Scientist: A phenylalanine stands out on one helix of our target, ribonuclease VapC from Chloroflexota, in a site that mixes hydrophobic and charged side chains. The binder is a nanobody, numbered sequentially along its chain.

The target: MNEVILDTDILSEVLKGKDKAVYEQATAYQTAVGHLTTTTITLMEIVFGLQRRQQQEALTAVLRFVKQGKLIALPFDNRCAILAGELYAKLEGTGQRIGQANTMIAATAVVYQLPLITGNQRHYQRIAGQGYNLTMSNWRES

The starting binder: EVQLVESGGGLVQAGGSLRLSCVASGITIRQSAMAWYRQPPGNERDWVATIIGVLTDEADSVKGRFTVSRDNAKNTLYLQMNSLEPEDTATYYCWDDRNKIWGQGTLVTVSS

Computed backbone of the complex, before any changes:
Amino acid sequence: MNEVILDTDILSEVLKGKDKAVYEQATAYQTAVGHLTTTTITLMEIVFGLQRRQQQEALTAVLRFVKQGKLIALPFDNRCAILAGELYAKLEGTGQRIGQANTMIAATAVVYQLPLITGNQRHYQRIAGQGYNLTMSNWRES
Amino acid sequence: EVQLVESGGGLVQAGGSLRLSCVASGITIRQSAMAWYRQPPGNERDWVATIIGVLTDEADSVKGRFTVSRDNAKNTLYLQMNSLEPEDTATYYCWDDRNKIWGQGTLVTVSS
Repeated sequence: MNEVILDTDILSEVLKGKDKAVYEQATAYQTAVGHLTTTTITLMEIVFGLQRRQQQEALTAVLRFVKQGKLIALPFDNRCAILAGELYAKLEGTGQRIGQANTMIAATAVVYQLPLITGNQRHYQRIAGQGYNLTMSNWRES
Repeated sequence: EVQLVESGGGLVQAGGSLRLSCVASGITIRQSAMAWYRQPPGNERDWVATIIGVLTDEADSVKGRFTVSRDNAKNTLYLQMNSLEPEDTATYYCWDDRNKIWGQGTLVTVSS
């Protein structure tokens, strides 16, 4: 099983455990790969959600997972920033905006050349439609 | 009603192994951040291990020796404790972070 990037909606669901199909896919993936991978943008969104809900134990655990490499948050570095700016301008120019956070996540996936696991495939398809190499799938779908 | 019931504690020789169980009722443990804590005699409660989603973490003092896991079908949280040391002597508690509920605890005594 090859490495993939978990988008915010998927990682949030893995942590919540409510969707059995997502949980089973995550279990198989983690068993095969040994860690989970996401973006620093998704990490920010997860931290925001846990903090606002006052879920301190879960928040502390997520931060420890990142420190120990059990959850890898790919940095939004200069390459990601440059690509995200280009994408944002192109999508705006064609009336196909997908939001700033989603654009940054997509740019990270393109730069790191990893597939994106997301329930928001329609949004990210607009980036693939611009000619960028972005592969997507959704763990919610069996 | 949410209830957490620990079991599996007891007296064990240093270097031995023990598996603690925490059976949950009134919740689905898959949907909660679950943790083990321990309280050594005369001391405060210390974090031991956490499981959330498919990820686990153990405290540095027990890393490589203790493993947290859960069996979602049995709604049970486990702590596998290997290479036990006298310093591991404590009452071990299961914690449900979503509902803020503690179990009653199970005593582990490690003799030299």

Colleague: That is the target's Phe65, which the binder meets with its CDR2 loop. All the structures and binding effects we discuss come from computer prediction, not laboratory measurement.

Scientist: Each step is compared with the reference, the best design so far. How would you categorise the binder replacement Ile52Trp, in CDR2?

Colleague: As affinity-enhancing in the prediction, so it becomes the reference. Isoleucine rests against the target's Leu15, Ala58 and Phe65. Tryptophan keeps these, reaches Leu50 and Val62, and hydrogen-bonds to the Leu15 backbone. Its large ring probably fills this hydrophobic patch better.

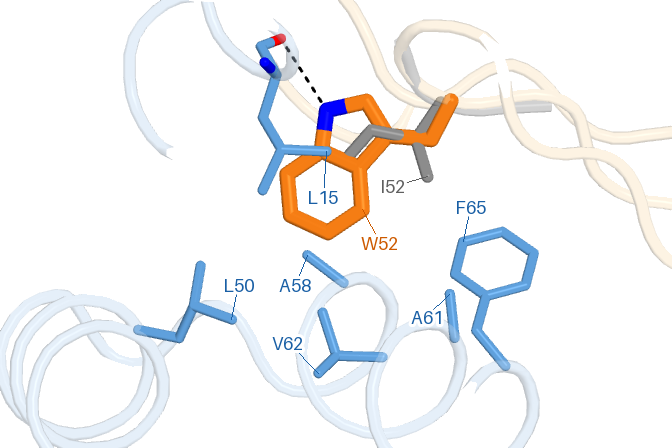
Ile52Trp near the target's Leu15, Leu50, Val62 and Phe65, with the old side chain gray, the new one orange and target residues blue. Dashes in these pictures mark polar contacts in a single prediction; the description keeps to bonds found in a majority of the models.

Scientist: Does Gln31Glu, in CDR1, weaken or strengthen the grip?

Colleague: It weakens the modelled grip. Glutamine lies along the target's Lys16, Gly17 and Lys18, while glutamate keeps only Lys18. An acid looks attractive beside lysines, but no salt bridge appears.

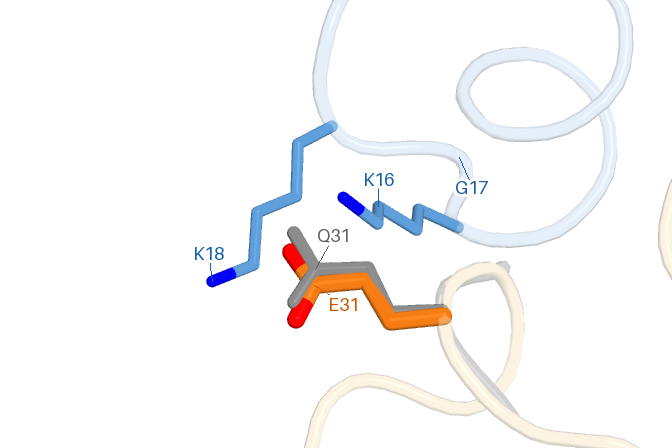
Gln31Glu beside the target's Lys16, Gly17 and Lys18.

Scientist: Which way does affinity move with Glu58Tyr, in CDR2?

Colleague: Sharply downward, by prediction. Glutamate only grazes the target's Arg64, and tyrosine finds no lasting partner. Elsewhere, the binder's Arg30 slips off the target's Tyr23, but the local contacts don't explain so large a drop.

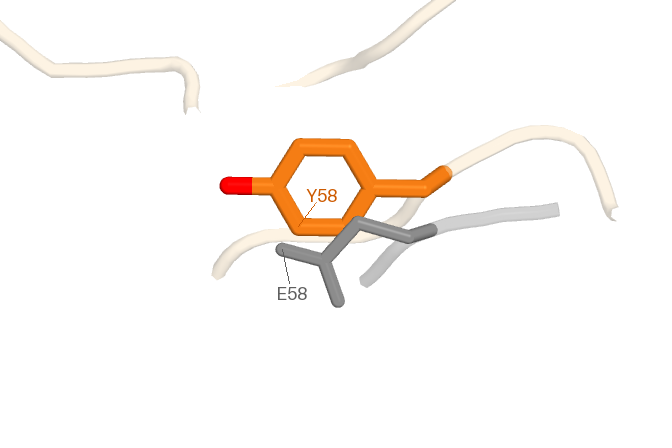
Glu58Tyr, with no target residue close enough to draw.

Scientist: Is the binder improved by Gln31Tyr?

Colleague: It appears not; predicted binding is far worse. The ring keeps the target's Gly17 and Lys18 but loses Lys16, and the binder's Arg30 and Arg70 both lose contact with the target's Tyr23. The bulk may unsettle neighbouring contacts.

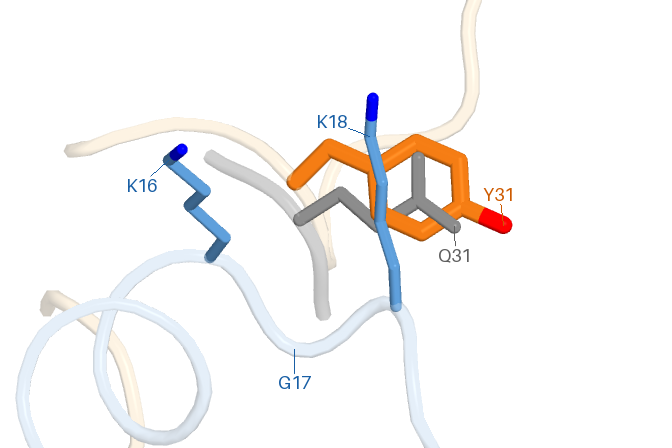
Gln31Tyr with the target's Lys16, Gly17 and Lys18.

Scientist: How would you classify Asp97Lys, in CDR3?

Colleague: As affinity-reducing in the model. Aspartate sits against the target's Glu57, despite their like charges, and hydrogen-bonds to the target's Ala58 backbone. Lysine merely brushes that glutamate and Ala61. The close fit seems to outweigh a more suitable charge.

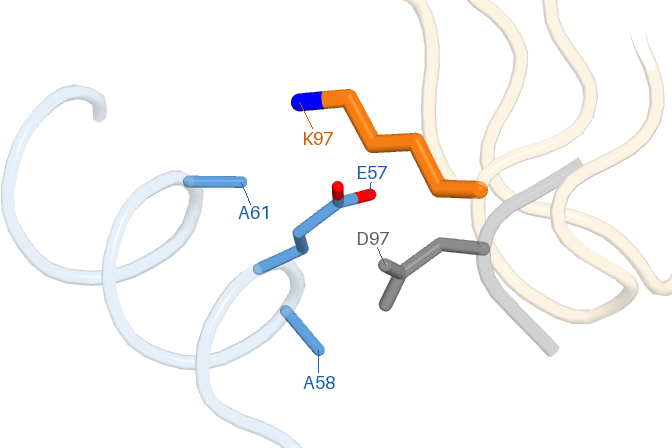
Asp97Lys near the target's Glu57, Ala58 and Ala61.

Scientist: Does Arg30Lys, in CDR1, loosen or tighten the hold?

Colleague: It loosens the predicted hold greatly. Arginine hydrogen-bonds to the target's Gly17 backbone and lies against Tyr23. Lysine only skims Leu15, Lys16 and Gly17. The charge is unchanged, so arginine's flat, hydrogen-bonding guanidinium group is probably what matters.

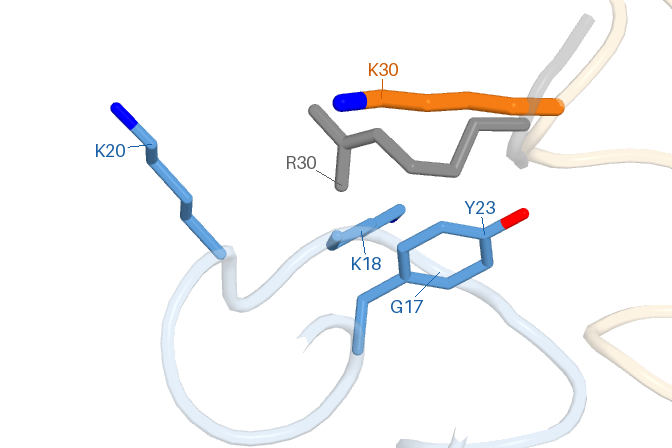
Arg30Lys beside the target's Gly17, Lys18 and Tyr23.

Scientist: Where does affinity go with Gly53Ile, in CDR2?

Colleague: Far downward, as computed. Glycine's backbone hydrogen-bonds to the target's Tyr23. Isoleucine instead presses against Val14, Leu15 and Tyr23, while the binder's Trp52 loses its hydrogen bond to the target's Leu15. There may be too little room for a branched side chain.

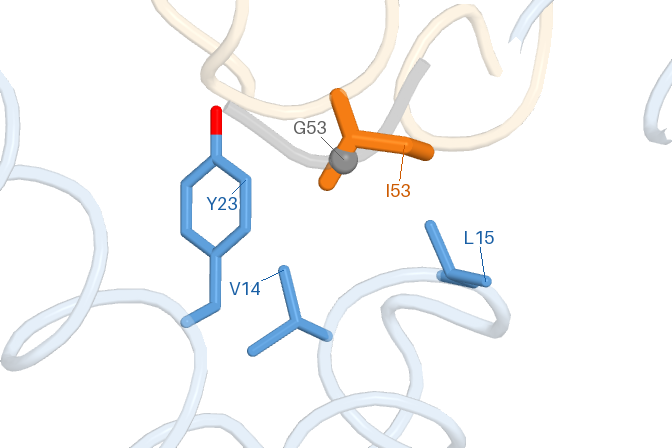
Gly53Ile with the target's Val14, Leu15 and Tyr23.

Scientist: Does Arg98Glu, in CDR3, make a better binder?

Colleague: Apparently not; modelled binding worsens. Arginine sits near the target's Lys18, so reversing the charge should remove a repulsion. But glutamate forms no salt bridge and only grazes the target's Gln55. These contacts leave the loss unexplained.

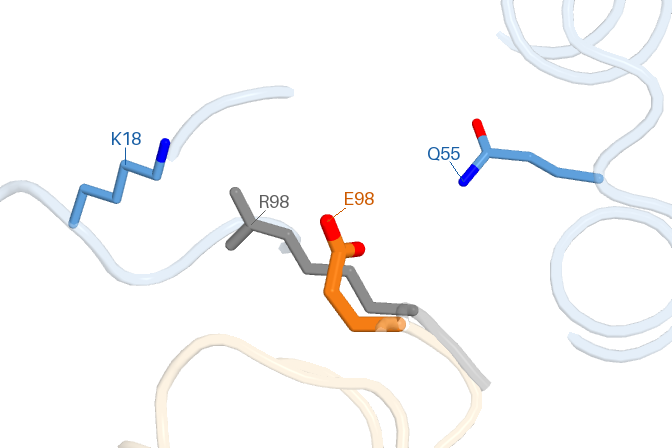
Arg98Glu near the target's Lys18 and Gln55.

Scientist: What category does Val54Ile, in CDR2, fall into?

Colleague: Strongly affinity-reducing, by prediction. Valine nestles among the target's Val14, Tyr23, Ala26, Thr27, Gln30 and Leu36. Isoleucine, though larger, loses Thr27 and Leu36, which suggests a hollow already well matched to valine.

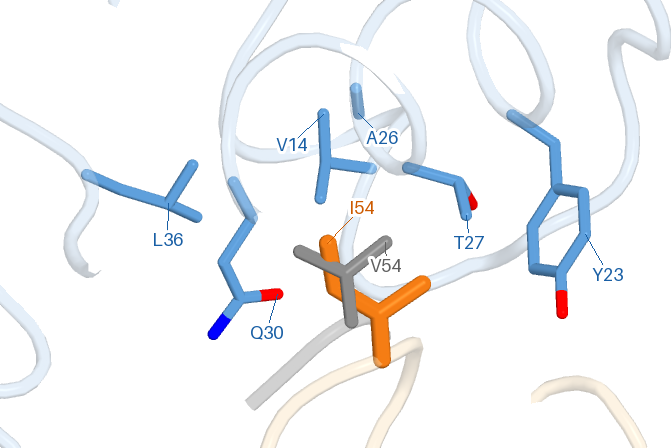
Val54Ile among the target's Val14, Tyr23, Ala26, Thr27, Gln30 and Leu36.

Scientist: Does Gln31Glu/Asp57Ala/Glu58Tyr weaken or strengthen the grip?

Colleague: It greatly strengthens the predicted grip, and the new reference carries all three along with Trp52. The binder's Glu31 again touches only the target's Lys18. At CDR2 position 57, alanine gives up aspartate's salt bridge to the target's Arg64 but stays against Phe65. The binder's Tyr58 now hydrogen-bonds through its backbone to the target's Gln68.

Scientist: Yet two of those did worse alone.

Colleague: So context matters. Removing a charge beside the target's Phe65 may let the loop settle, but Asp57Ala is never tried alone, so the credit belongs to the combination.

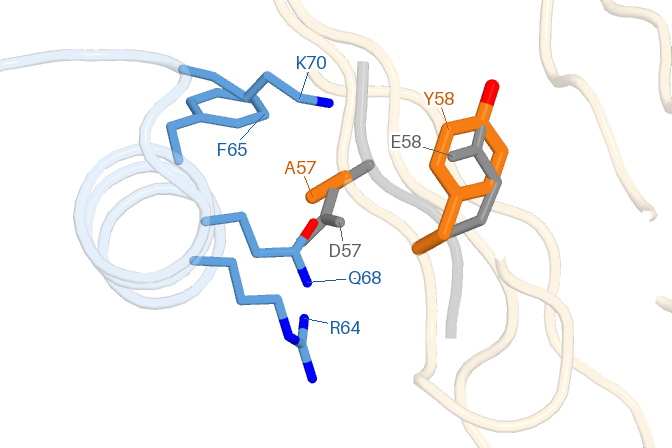
Asp57Ala/Glu58Tyr beside the target's Arg64, Phe65, Gln68 and Lys70.

Scientist: In which direction does Val54Tyr move affinity?

Colleague: Downward, in the model. Relative to valine in this reference, tyrosine adds the target's Val14 and Tyr23 but loses Leu36, and the binder's Leu55 leaves the target's Lys70. As with isoleucine, a larger residue seems to sit less well in the hollow.

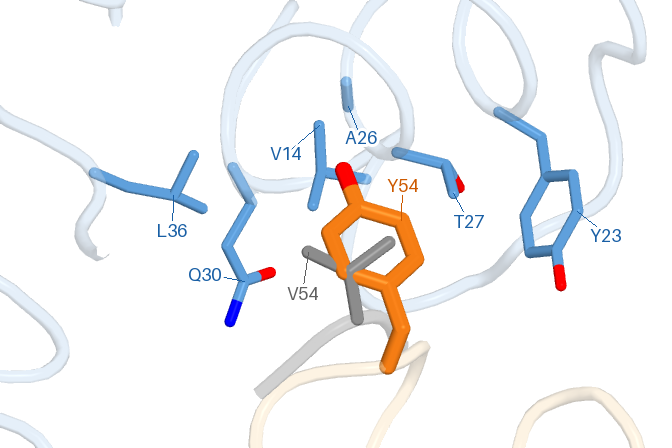
Val54Tyr with the target's Val14, Tyr23, Gln30 and Leu36.

Scientist: Is Ala33Leu, in CDR1, an improvement?

Colleague: It appears so; predicted binding improves, and Leu33 joins the reference. Alanine has no steady partner, whereas leucine reaches the target's Glu57 and Ala58. Filling that gap seems worth the costs: the binder's Asp97 loses its hydrogen bond to the target's Ala58, and Trp52 leaves the target's Val62.

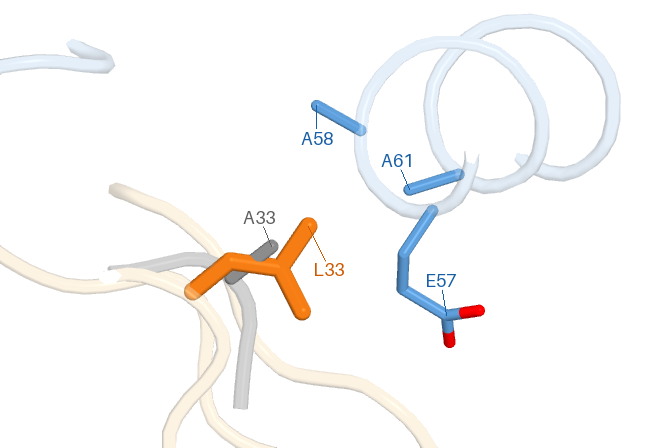
Ala33Leu near the target's Glu57, Ala58 and Ala61.

Scientist: How do you categorise Leu33Lys/Leu55Ser/Tyr58Phe?

Colleague: As severely affinity-reducing in the prediction, with a different pose. Position 33 leaves the target's Glu57 and Ala58, and the lysine lands near the target's Lys90, a like charge, hydrogen-bonding to the Gln130 backbone. Ser55 loses leucine's contacts with the target's Leu36, Phe65 and Lys70, and Phe58 has no steady partner. Removing both leucines may undermine the original pose, though no single replacement can be blamed.

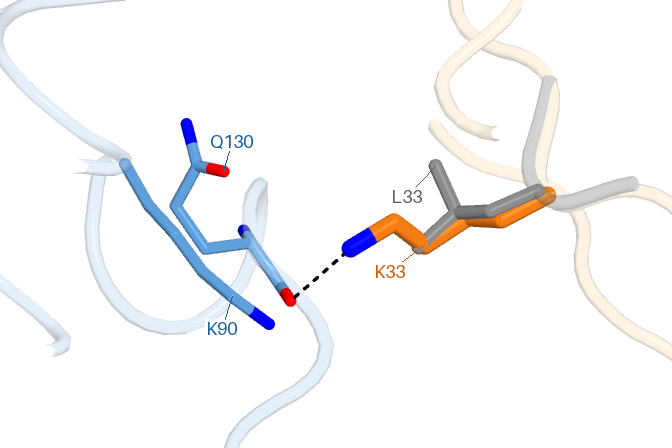
Leu33Lys near the target's Lys90 and Gln130, with the old binder laid onto the new pose.

Scientist: Is the grip weaker or stronger with Thr50Met/Leu55Pro/Arg98Trp?

Colleague: Weaker, as modelled. In CDR2, methionine lies against the target's Ala61, Arg64 and Phe65, which threonine only grazes. Proline keeps leucine's contacts with the target's Leu36 and Phe65 but trades Lys70 for Leu15. Trp98 removes the like charge near the target's Lys18 without finding a partner. Proline may constrain the loop, but the effects can't be separated.

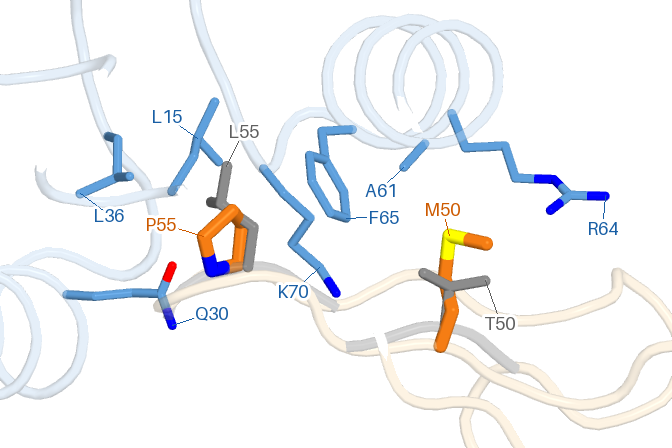
Thr50Met/Leu55Pro near the target's Leu15, Leu36, Ala61, Arg64 and Phe65.

Scientist: Which way does affinity go with Tyr58Glu?

Colleague: Nowhere; the predicted affinity stays about the same, and the reference keeps tyrosine. Both residues hydrogen-bond through their backbone to the target's Gln68, and glutamate adds a salt bridge to Lys70 without evident benefit. So the tyrosine ring is probably not what drove the earlier combined gain.

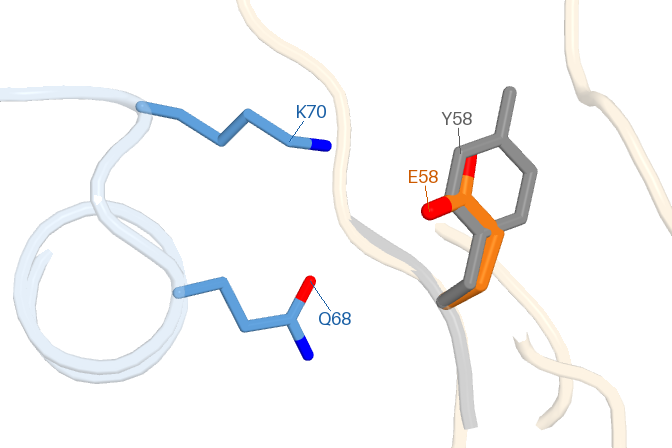
Tyr58Glu beside the target's Gln68 and Lys70.

Scientist: Is the binder improved by Ala57Leu?

Colleague: It seems not; computed binding worsens. Alanine rests against the target's Arg64 and Phe65, and leucine adds Ala61 and Gln68. The added contacts don't explain the decline, though a small residue may let the loop lie more comfortably.

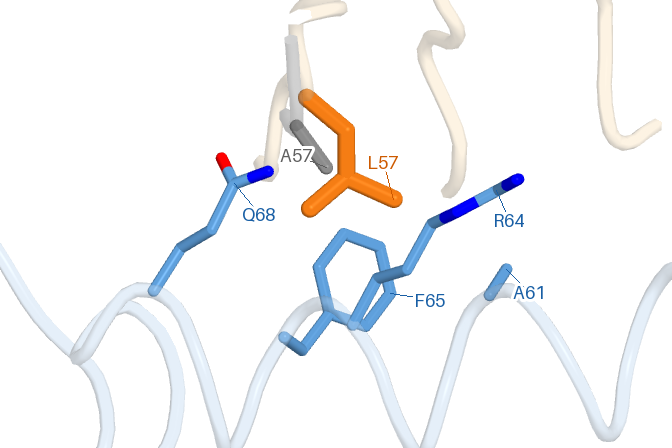
Ala57Leu with the target's Ala61, Arg64, Phe65 and Gln68.

Scientist: Which design is best overall?

Colleague: The one carrying Gln31Glu/Ala33Leu/Ile52Trp/Asp57Ala/Glu58Tyr. It is predicted to bind far better than the start, with a confidently modelled interface.

Its sequence: EVQLVESGGGLVQAGGSLRLSCVASGITIRESLMAWYRQPPGNERDWVATIWGVLTAYADSVKGRFTVSRDNAKNTLYLQMNSLEPEDTATYYCWDDRNKIWGQGTLVTVSS

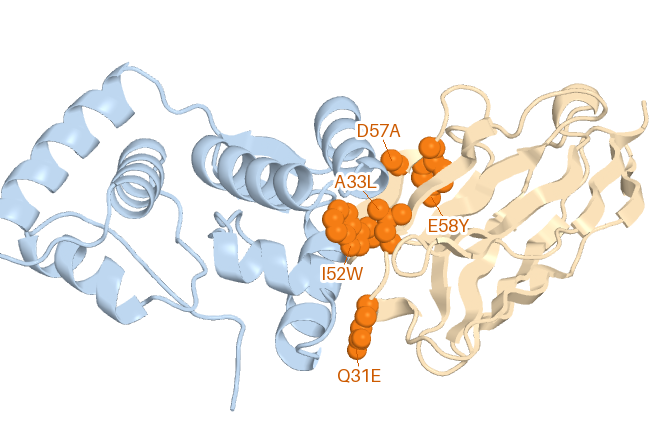
The whole final complex, with the target pale blue, the binder pale orange and side chains that differ from the start as orange spheres.

Scientist: What does this target want from a binder?

Colleague: The predictions favor an interface carried by CDR2. They put a large aromatic, Trp52, against the target's Leu15, Leu50 and Phe65, followed by tiny Gly53 and compact Val54 near the target's Tyr23. Hydrophobic Leu55 covers the target's Leu36 and Phe65, though it is never changed alone. Position 57 does best small and neutral in the combination tried, and position 58 then accepts tyrosine or glutamate.

In CDR1, they favor Arg30 against the target's Gly17 and Tyr23, and Leu33 against its Glu57 and Ala58. The binder's Glu31 is supported only in combination. The framework's Tyr37, Trp47 and Asn72 also touch the target, but go untested.

The predictions argue against lysine at binder position 30, tyrosine at 31, added bulk at 53 or 54, leucine at 57, and reversing the charge of Asp97 or Arg98 simply because a like charge is nearby.